Client: What chemical problem does this site on ribonuclease H from Bacilli pose?

Consultant: It mixes greasy and charged surfaces. Strands expose hydrophobic side chains and backbone groups near basic residues, while an adjoining helix sets an acid beside a base. A binder has to compensate any polar group it strips of water.

Client: Here is the target sequence: MIEVHIDGASAGNPGPSGAGIFINNNGTVERYSIPLGNMENHEAEYWALIKALEICLSHQFKTVSFRTDSQLINQAVEKGFVKNKRYAPLLDQVLVLSSKLDLFFLKWIPSSENKSADELARRAIRTNNRGTDS

And the starting minibinder, of 76 residues: NIIARMRAKPNPTAEEQDLLIFYAELQEQFEIDAARVRAQYSDPERIEEELAIRARYYGQKLQEVEDRLEELEREQ

Predicted structure:
Amino acid sequence: MIEVHIDGASAGNPGPSGAGIFINNNGTVERYSIPLGNMENHEAEYWALIKALEICLSHQFKTVSFRTDSQLINQAVEKGFVKNKRYAPLLDQVLVLSSKLDLFFLKWIPSSENKSADELARRAIRTNNRGTDS
Amino acid sequence: NIIARMRAKPNPTAEEQDLLIFYAELQEQFEIDAARVRAQYSDPERIEEELAIRARYYGQKLQEVEDRLEELEREQ
Repeated sequence: MIEVHIDGASAGNPGPSGAGIFINNNGTVERYSIPLGNMENHEAEYWALIKALEICLSHQFKTVSFRTDSQLINQAVEKGFVKNKRYAPLLDQVLVLSSKLDLFFLKWIPSSENKSADELARRAIRTNNRGTDS
Repeated sequence: NIIARMRAKPNPTAEEQDLLIFYAELQEQFEIDAARVRAQYSDPERIEEELAIRARYYGQKLQEVEDRLEELEREQ
């Protein structure tokens, strides 16, 4: 089974943000650290899932189990709805992308079990700052 | 029941094994989420509403796995 750990992180709310994605494909590991630019913390969590879904679809993965430590994103996916207009378009993107998998599941896990994805997300925050000093 | 038949199958394919693992993961996570709902809320009507949402979500996911396994069984 393909297992994907995701985390979105921000240095400030809003602030420089990054997505961390850790893929375990039956023992074969891939790591992604993706700068997201400036955004709010919960936006970064949604973008981490969107980026992970895009990577999985590009790999032609069919059955994928995702892990998040964000209860809000987990509940939004379970309900298929979020009241906040800021996040509704992001949830819609998640639902559209996940519908392209044969089987999609988003599992909630404690933050202590999500350290690899957290480290990748925080690395991506630093990459936002690695451009020119200008 | 397709799950019982697939669990009893002597030489399941890699896809069949993955689907059985996925099914067990869904069952386990539903129990964890249900326990979390009961711990998070004190209003019985709110608890029932939140449990119903999870039951529908996980019920649909479990059915998707069963349907895929039935399709694979027919292909053999």

Consultant: That design is our current lead. All the structures and outcomes here are computed predictions, untested by experiment.

Client: Tell me if Phe22Ile/Ile53Arg compromises binding.

Consultant: No, predicted binding is about the same, so the lead stays. Ile22 keeps target Met1 and Leu103 but gives up Thr63, Ser65 and Phe105. Arg53 gains a salt bridge to target Glu78, while binder Arg54 loses its own.

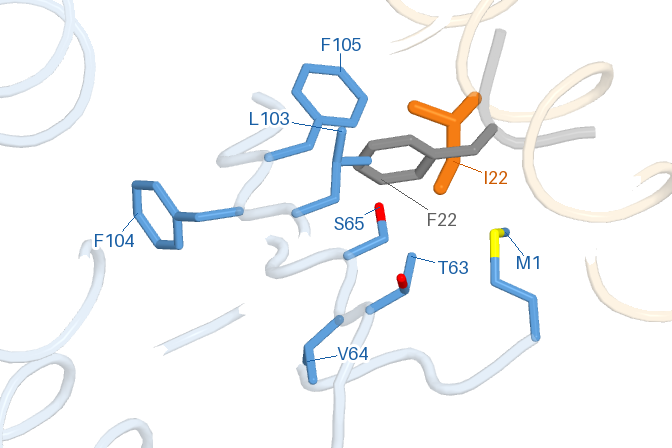
Phe22Ile near target Met1, Leu103 and Phe105, with the old side chain gray, the new one orange and target residues blue. Here and below, any dashes link polar atoms that lie close in one sampled model; the text goes by what most predictions agree on, which may be fewer bonds.

Client: Tell me whether Gln29Met/Tyr57Thr binds better or worse than the current lead.

Consultant: Far worse, by prediction. Gln29 lies against target Phe105 and Lys107, and Tyr57 against target Glu78 and Phe105. The variant cannot be placed reliably, so its contacts are unknown.

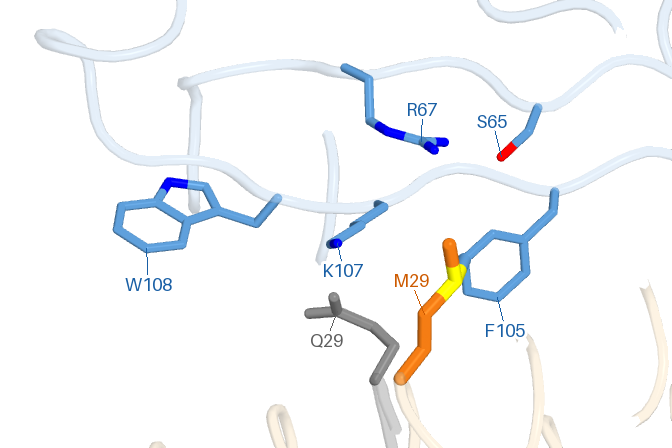
Gln29Met beside target Phe105, Lys107 and Trp108.

Client: Does Phe22Tyr cost us anything?

Consultant: Yes, much of the predicted binding. The tyrosine hydrogen-bonds to the backbone of target Phe104 but leaves Thr63 and Ser65, and binder Glu25 loses its bond to target Ser65. Accommodating the hydroxyl may disturb neighboring contacts.

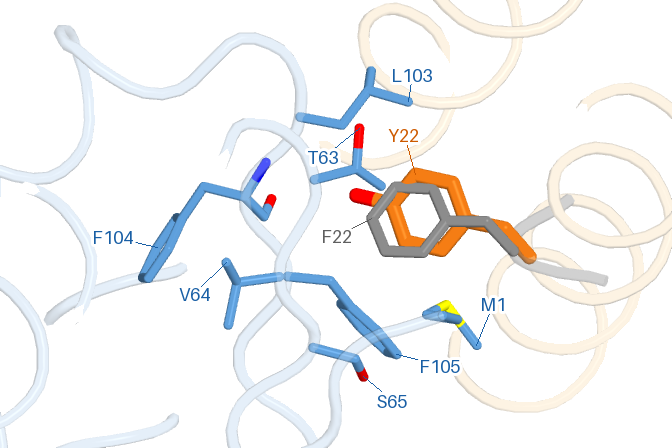
Phe22Tyr among target Ser65, Phe104 and Phe105.

Client: Tell me if Glu25Ser/Arg36Leu compromises binding.

Consultant: Yes, severely, in the model. Glu25's salt bridges to target Arg67 and Lys107 disappear, as does Arg36's contact with target Trp108, and neither replacement makes a lasting contact. The lost charge pairs are a plausible cause, though the mutations aren't separated.

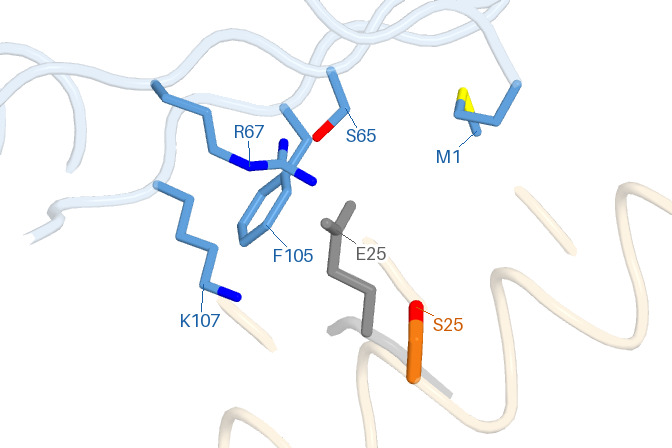
Glu25Ser near target Ser65, Arg67 and Lys107.

Client: Does Glu50Lys leave binding better or worse?

Consultant: Much worse, as computed. A salt bridge with target Lys79 becomes two positive charges close together. Nothing else changes, which suggests this charge pairing matters greatly.

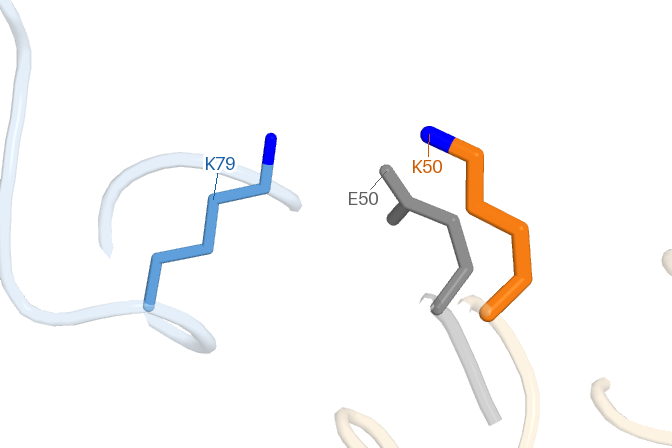
Glu50Lys beside target Lys79.

Client: Does Phe22Ile alone cost us anything?

Consultant: No, it gains a great deal of predicted binding and becomes the current lead. Ile22 again keeps only target Met1 and Leu103, while binder Tyr58 shifts its packing from target Phe105 to Glu78. Those contacts don't explain the gain, though a smaller side chain may fit more easily. The comparison implies that Ile53Arg cancels the benefit in the earlier pair.

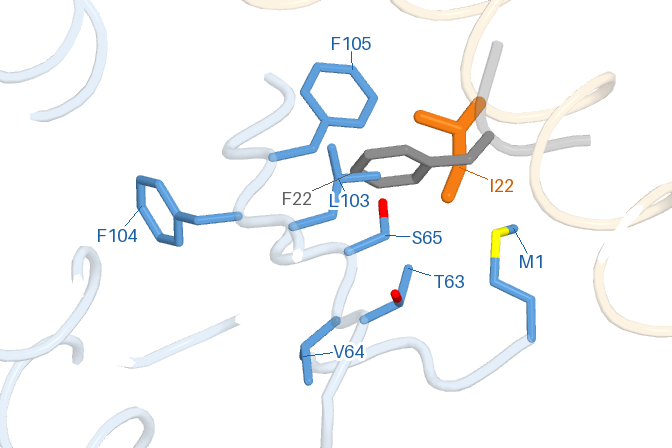
Phe22Ile with target Met1, Thr63, Leu103 and Phe105.

Client: Tell me if Glu25Tyr/Glu50Asp/Tyr57Leu compromises binding.

Consultant: Yes, predicted binding falls sharply, and no dependable arrangement emerges. Tyrosine cannot replace Glu25's salt bridges, aspartate shortens the reach toward target Lys79, and leucine removes the ring resting on target Val77 and Glu78. Any of these could contribute.

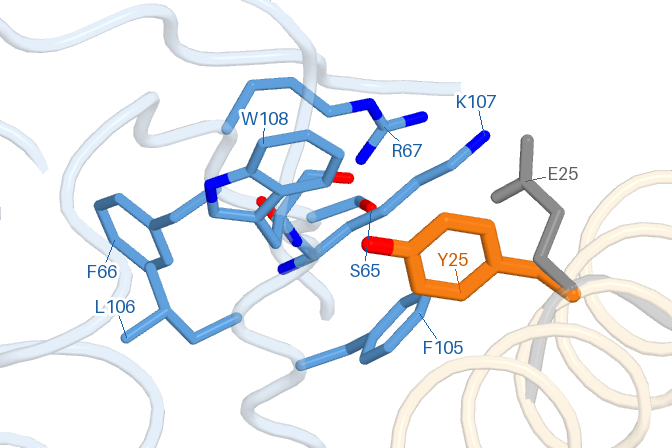
Glu25Tyr laid onto the earlier design's pose, near target Arg67, Phe105 and Lys107.

Client: Is Leu26Lys/Arg36Glu/Tyr58Asp better or worse than the current lead?

Consultant: Far worse, in the prediction. Lys26 gains a hydrogen bond to the backbone of target Leu106, but Glu36 lets go of target Trp108. Where Tyr58 hydrogen-bonds to target Glu78, Asp58 brings a like charge, which probably repels it.

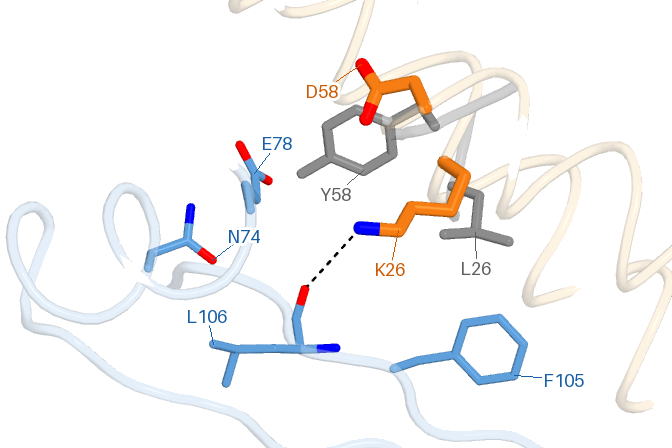
Tyr58Asp and Leu26Lys with target Glu78, Phe105 and Leu106.

Client: Does Gln29His/Glu50Lys/Tyr57Arg cost us binding?

Consultant: Yes, the expected loss is large, and the binder's placement is uncertain. The variant repeats the charge reversal facing target Lys79, which may be enough by itself. It also replaces residues touching target Phe105, Val77 and Glu78.

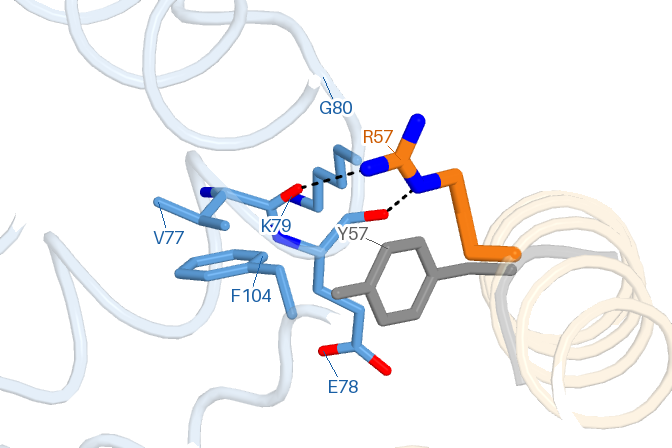
Tyr57Arg near target Val77, Glu78 and Lys79.

Client: Tell me if Leu19Tyr/Leu26Val/Asp33Ala compromises binding.

Consultant: It doesn't; it strengthens predicted binding and becomes the current lead. Leu19 only grazes target Leu103, whereas Tyr19 rests on it and hydrogen-bonds to target Thr63. Val26 keeps the contact with target Phe105, and Ala33 removes a negative charge near target Glu78. This variant alone can't assign the credit.

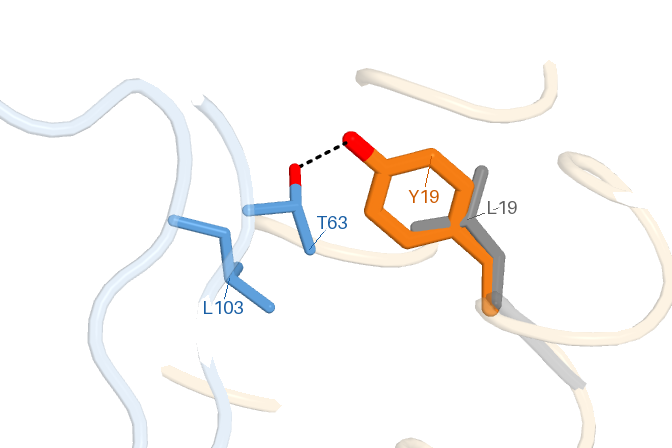
Leu19Tyr beside target Thr63 and Leu103.

Client: Tell me whether Ala4Glu/Tyr19Leu leaves binding better or worse.

Consultant: Neither; modelled binding looks about equal, and the lead stays. Position 4 makes no lasting target contact either way, and Leu19 gives up the bond to target Thr63. That suggests the preceding gain owes more to Leu26Val or Asp33Ala than to the tyrosine.

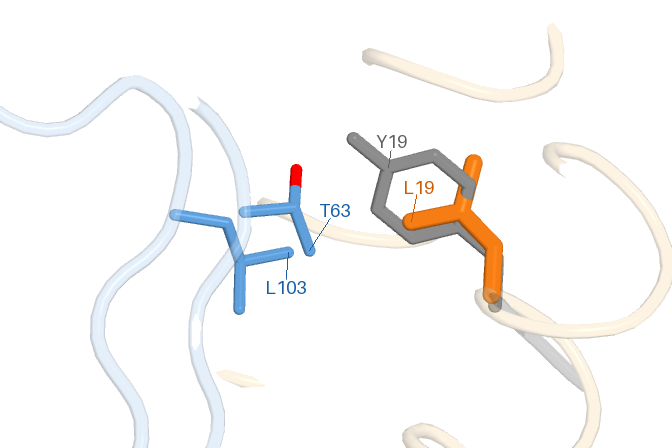
Tyr19Leu beside target Thr63 and Leu103.

Client: Does Asp18Asn/Glu25Val/Arg54Glu cost us anything?

Consultant: Yes, predicted binding drops steeply, with no trustworthy structure to inspect. In the lead, Asp18 bonds to the backbone of target Met1, Glu25 pairs with target Arg67 and Lys107, and Arg54 pairs with target Glu78. Removing one bridging charge and reversing another probably hurts.

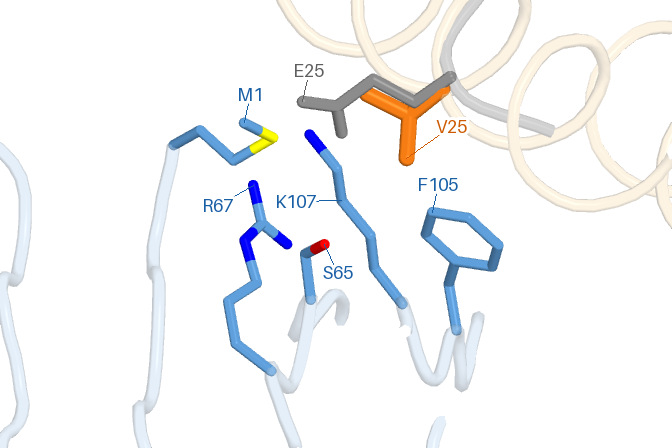
Glu25Val laid onto the earlier design's pose, near target Arg67 and Lys107.

Client: Tell me if Tyr19Leu/Val26Gln compromises binding.

Consultant: No, computed binding improves, and this becomes the current lead. Leu19 again just brushes target Leu103. Gln26 keeps valine's contact with target Phe105 and adds a hydrogen bond to the Leu106 backbone, while binder Lys61 and Val65 settle against that ring and binder Glu25 and Gln29 leave it. Since Tyr19Leu looks neutral alongside Ala4Glu, glutamine's longer, polar reach is the likelier cause. Still, Lys26 makes the same bond in a losing variant, so it guarantees nothing.

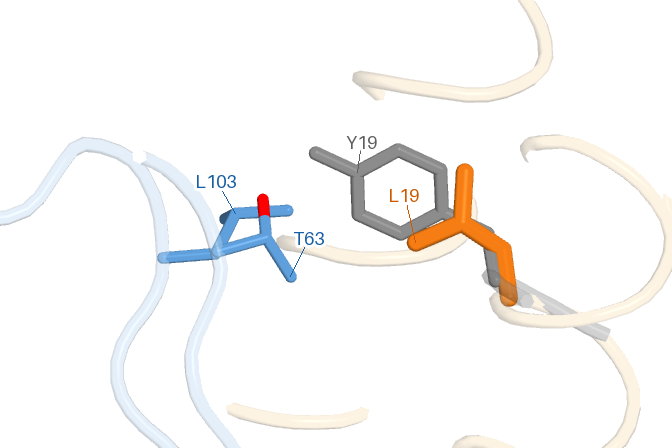
Tyr19Leu with target Thr63 and Leu103.

Client: Is binding better or worse with Ala33Ser/Arg46Glu?

Consultant: Neither; it is predicted to be about level, so we keep the lead. Ser33 adds a hydrogen bond to target Glu78, and Glu46 removes a positive charge near target Lys79 without forming a steady contact. Both look helpful, so the contacts don't explain the tie.

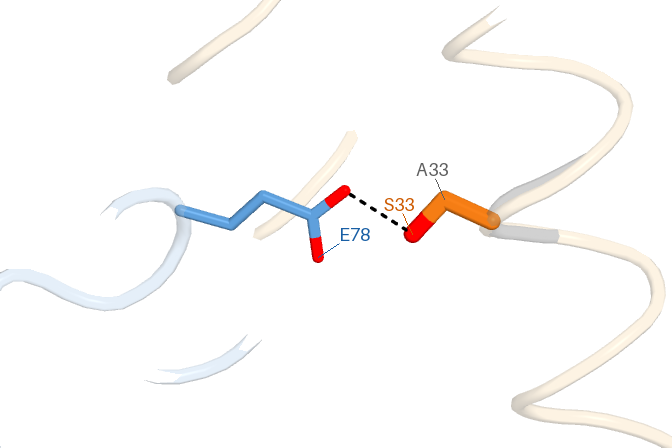
Ala33Ser beside target Glu78.

Client: Does Gln29Arg/Glu50Arg/Tyr57Asn cost us binding?

Consultant: Yes, heavily, according to the model, which finds no convincing placement. The lead's Gln29 touches target Lys107 and bonds to the Trp108 backbone, while its Glu50 pairs with target Lys79. Arginines would plausibly repel both lysines, and asparagine offers less packing surface than Tyr57.

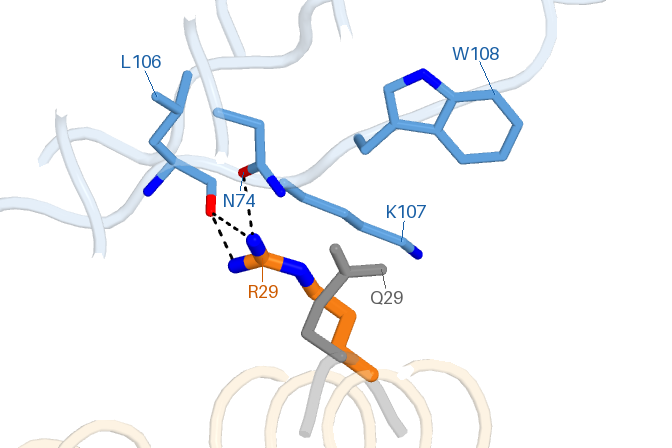
Gln29Arg near target Lys107 and Trp108.

Client: Tell me if Gln29Tyr/Tyr58Arg/Arg68Tyr compromises binding.

Consultant: Yes, predicted binding is much weaker. Tyr29 lacks the bond to target Trp108, Arg58 loses hold of target Glu78, and binder Glu25 loses its salt bridges. Tyr68 keeps target Leu103 and adds Asp102, apparently without making up the difference.

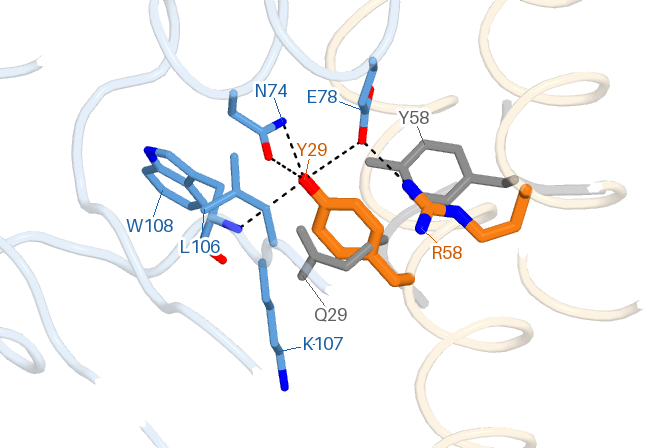
Gln29Tyr and Tyr58Arg with target Glu78, Lys107 and Trp108.

Client: Tell me whether Val65Tyr binds better or worse than the current lead.

Consultant: Far worse, as modelled. Val65 sits against target Phe105, whereas tyrosine meets target Leu103 instead, and binder Lys61 also loses Phe105. The ring is probably too bulky for this spot.

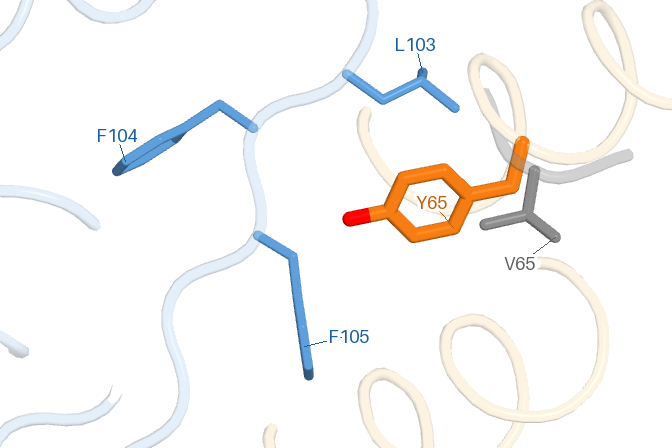
Val65Tyr beside target Leu103, Phe104 and Phe105.

Client: Which design comes out best overall?

Consultant: The one carrying Phe22Ile/Leu26Gln/Asp33Ala, predicted to bind far better than the start, with a confidently modelled interface: NIIARMRAKPNPTAEEQDLLIIYAEQQEQFEIAAARVRAQYSDPERIEEELAIRARYYGQKLQEVEDRLEELEREQ

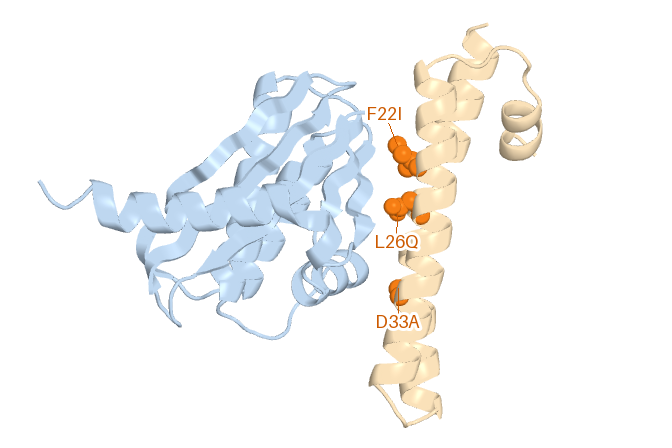
The final complex, with the target pale blue, the binder pale orange and side chains that differ from the start as orange spheres.

Client: So what does this target want from a binder?

Consultant: The predictions favor compact packing surrounded by matched charges, supplied by the binder's second and third helices. Over target Met1 and Phe105, they prefer isoleucine at binder position 22 to phenylalanine or tyrosine, and valine at 65 to tyrosine. They also strongly prefer glutamate to lysine at 50, facing target Lys79. Single mutations support all three choices.

The other preferences are inferred from combined mutations. On the strands, the predictions favor Glu25 pairing with target Arg67 and Lys107, and glutamines at 26 and 29 bonding to the target backbone. On the helix, they favor keeping binder Arg54, Tyr57 and Tyr58 around target Glu78, with a small neutral residue at 33 and isoleucine at 53. Binder positions 4, 19 and 46 appear tolerant.

They argue against aromatic rings at 22 and 65, positive charge at 50 or 53, and probably acids close to target Glu78. An extra hydrogen bond is no assurance of a gain, especially when the surrounding contacts suffer.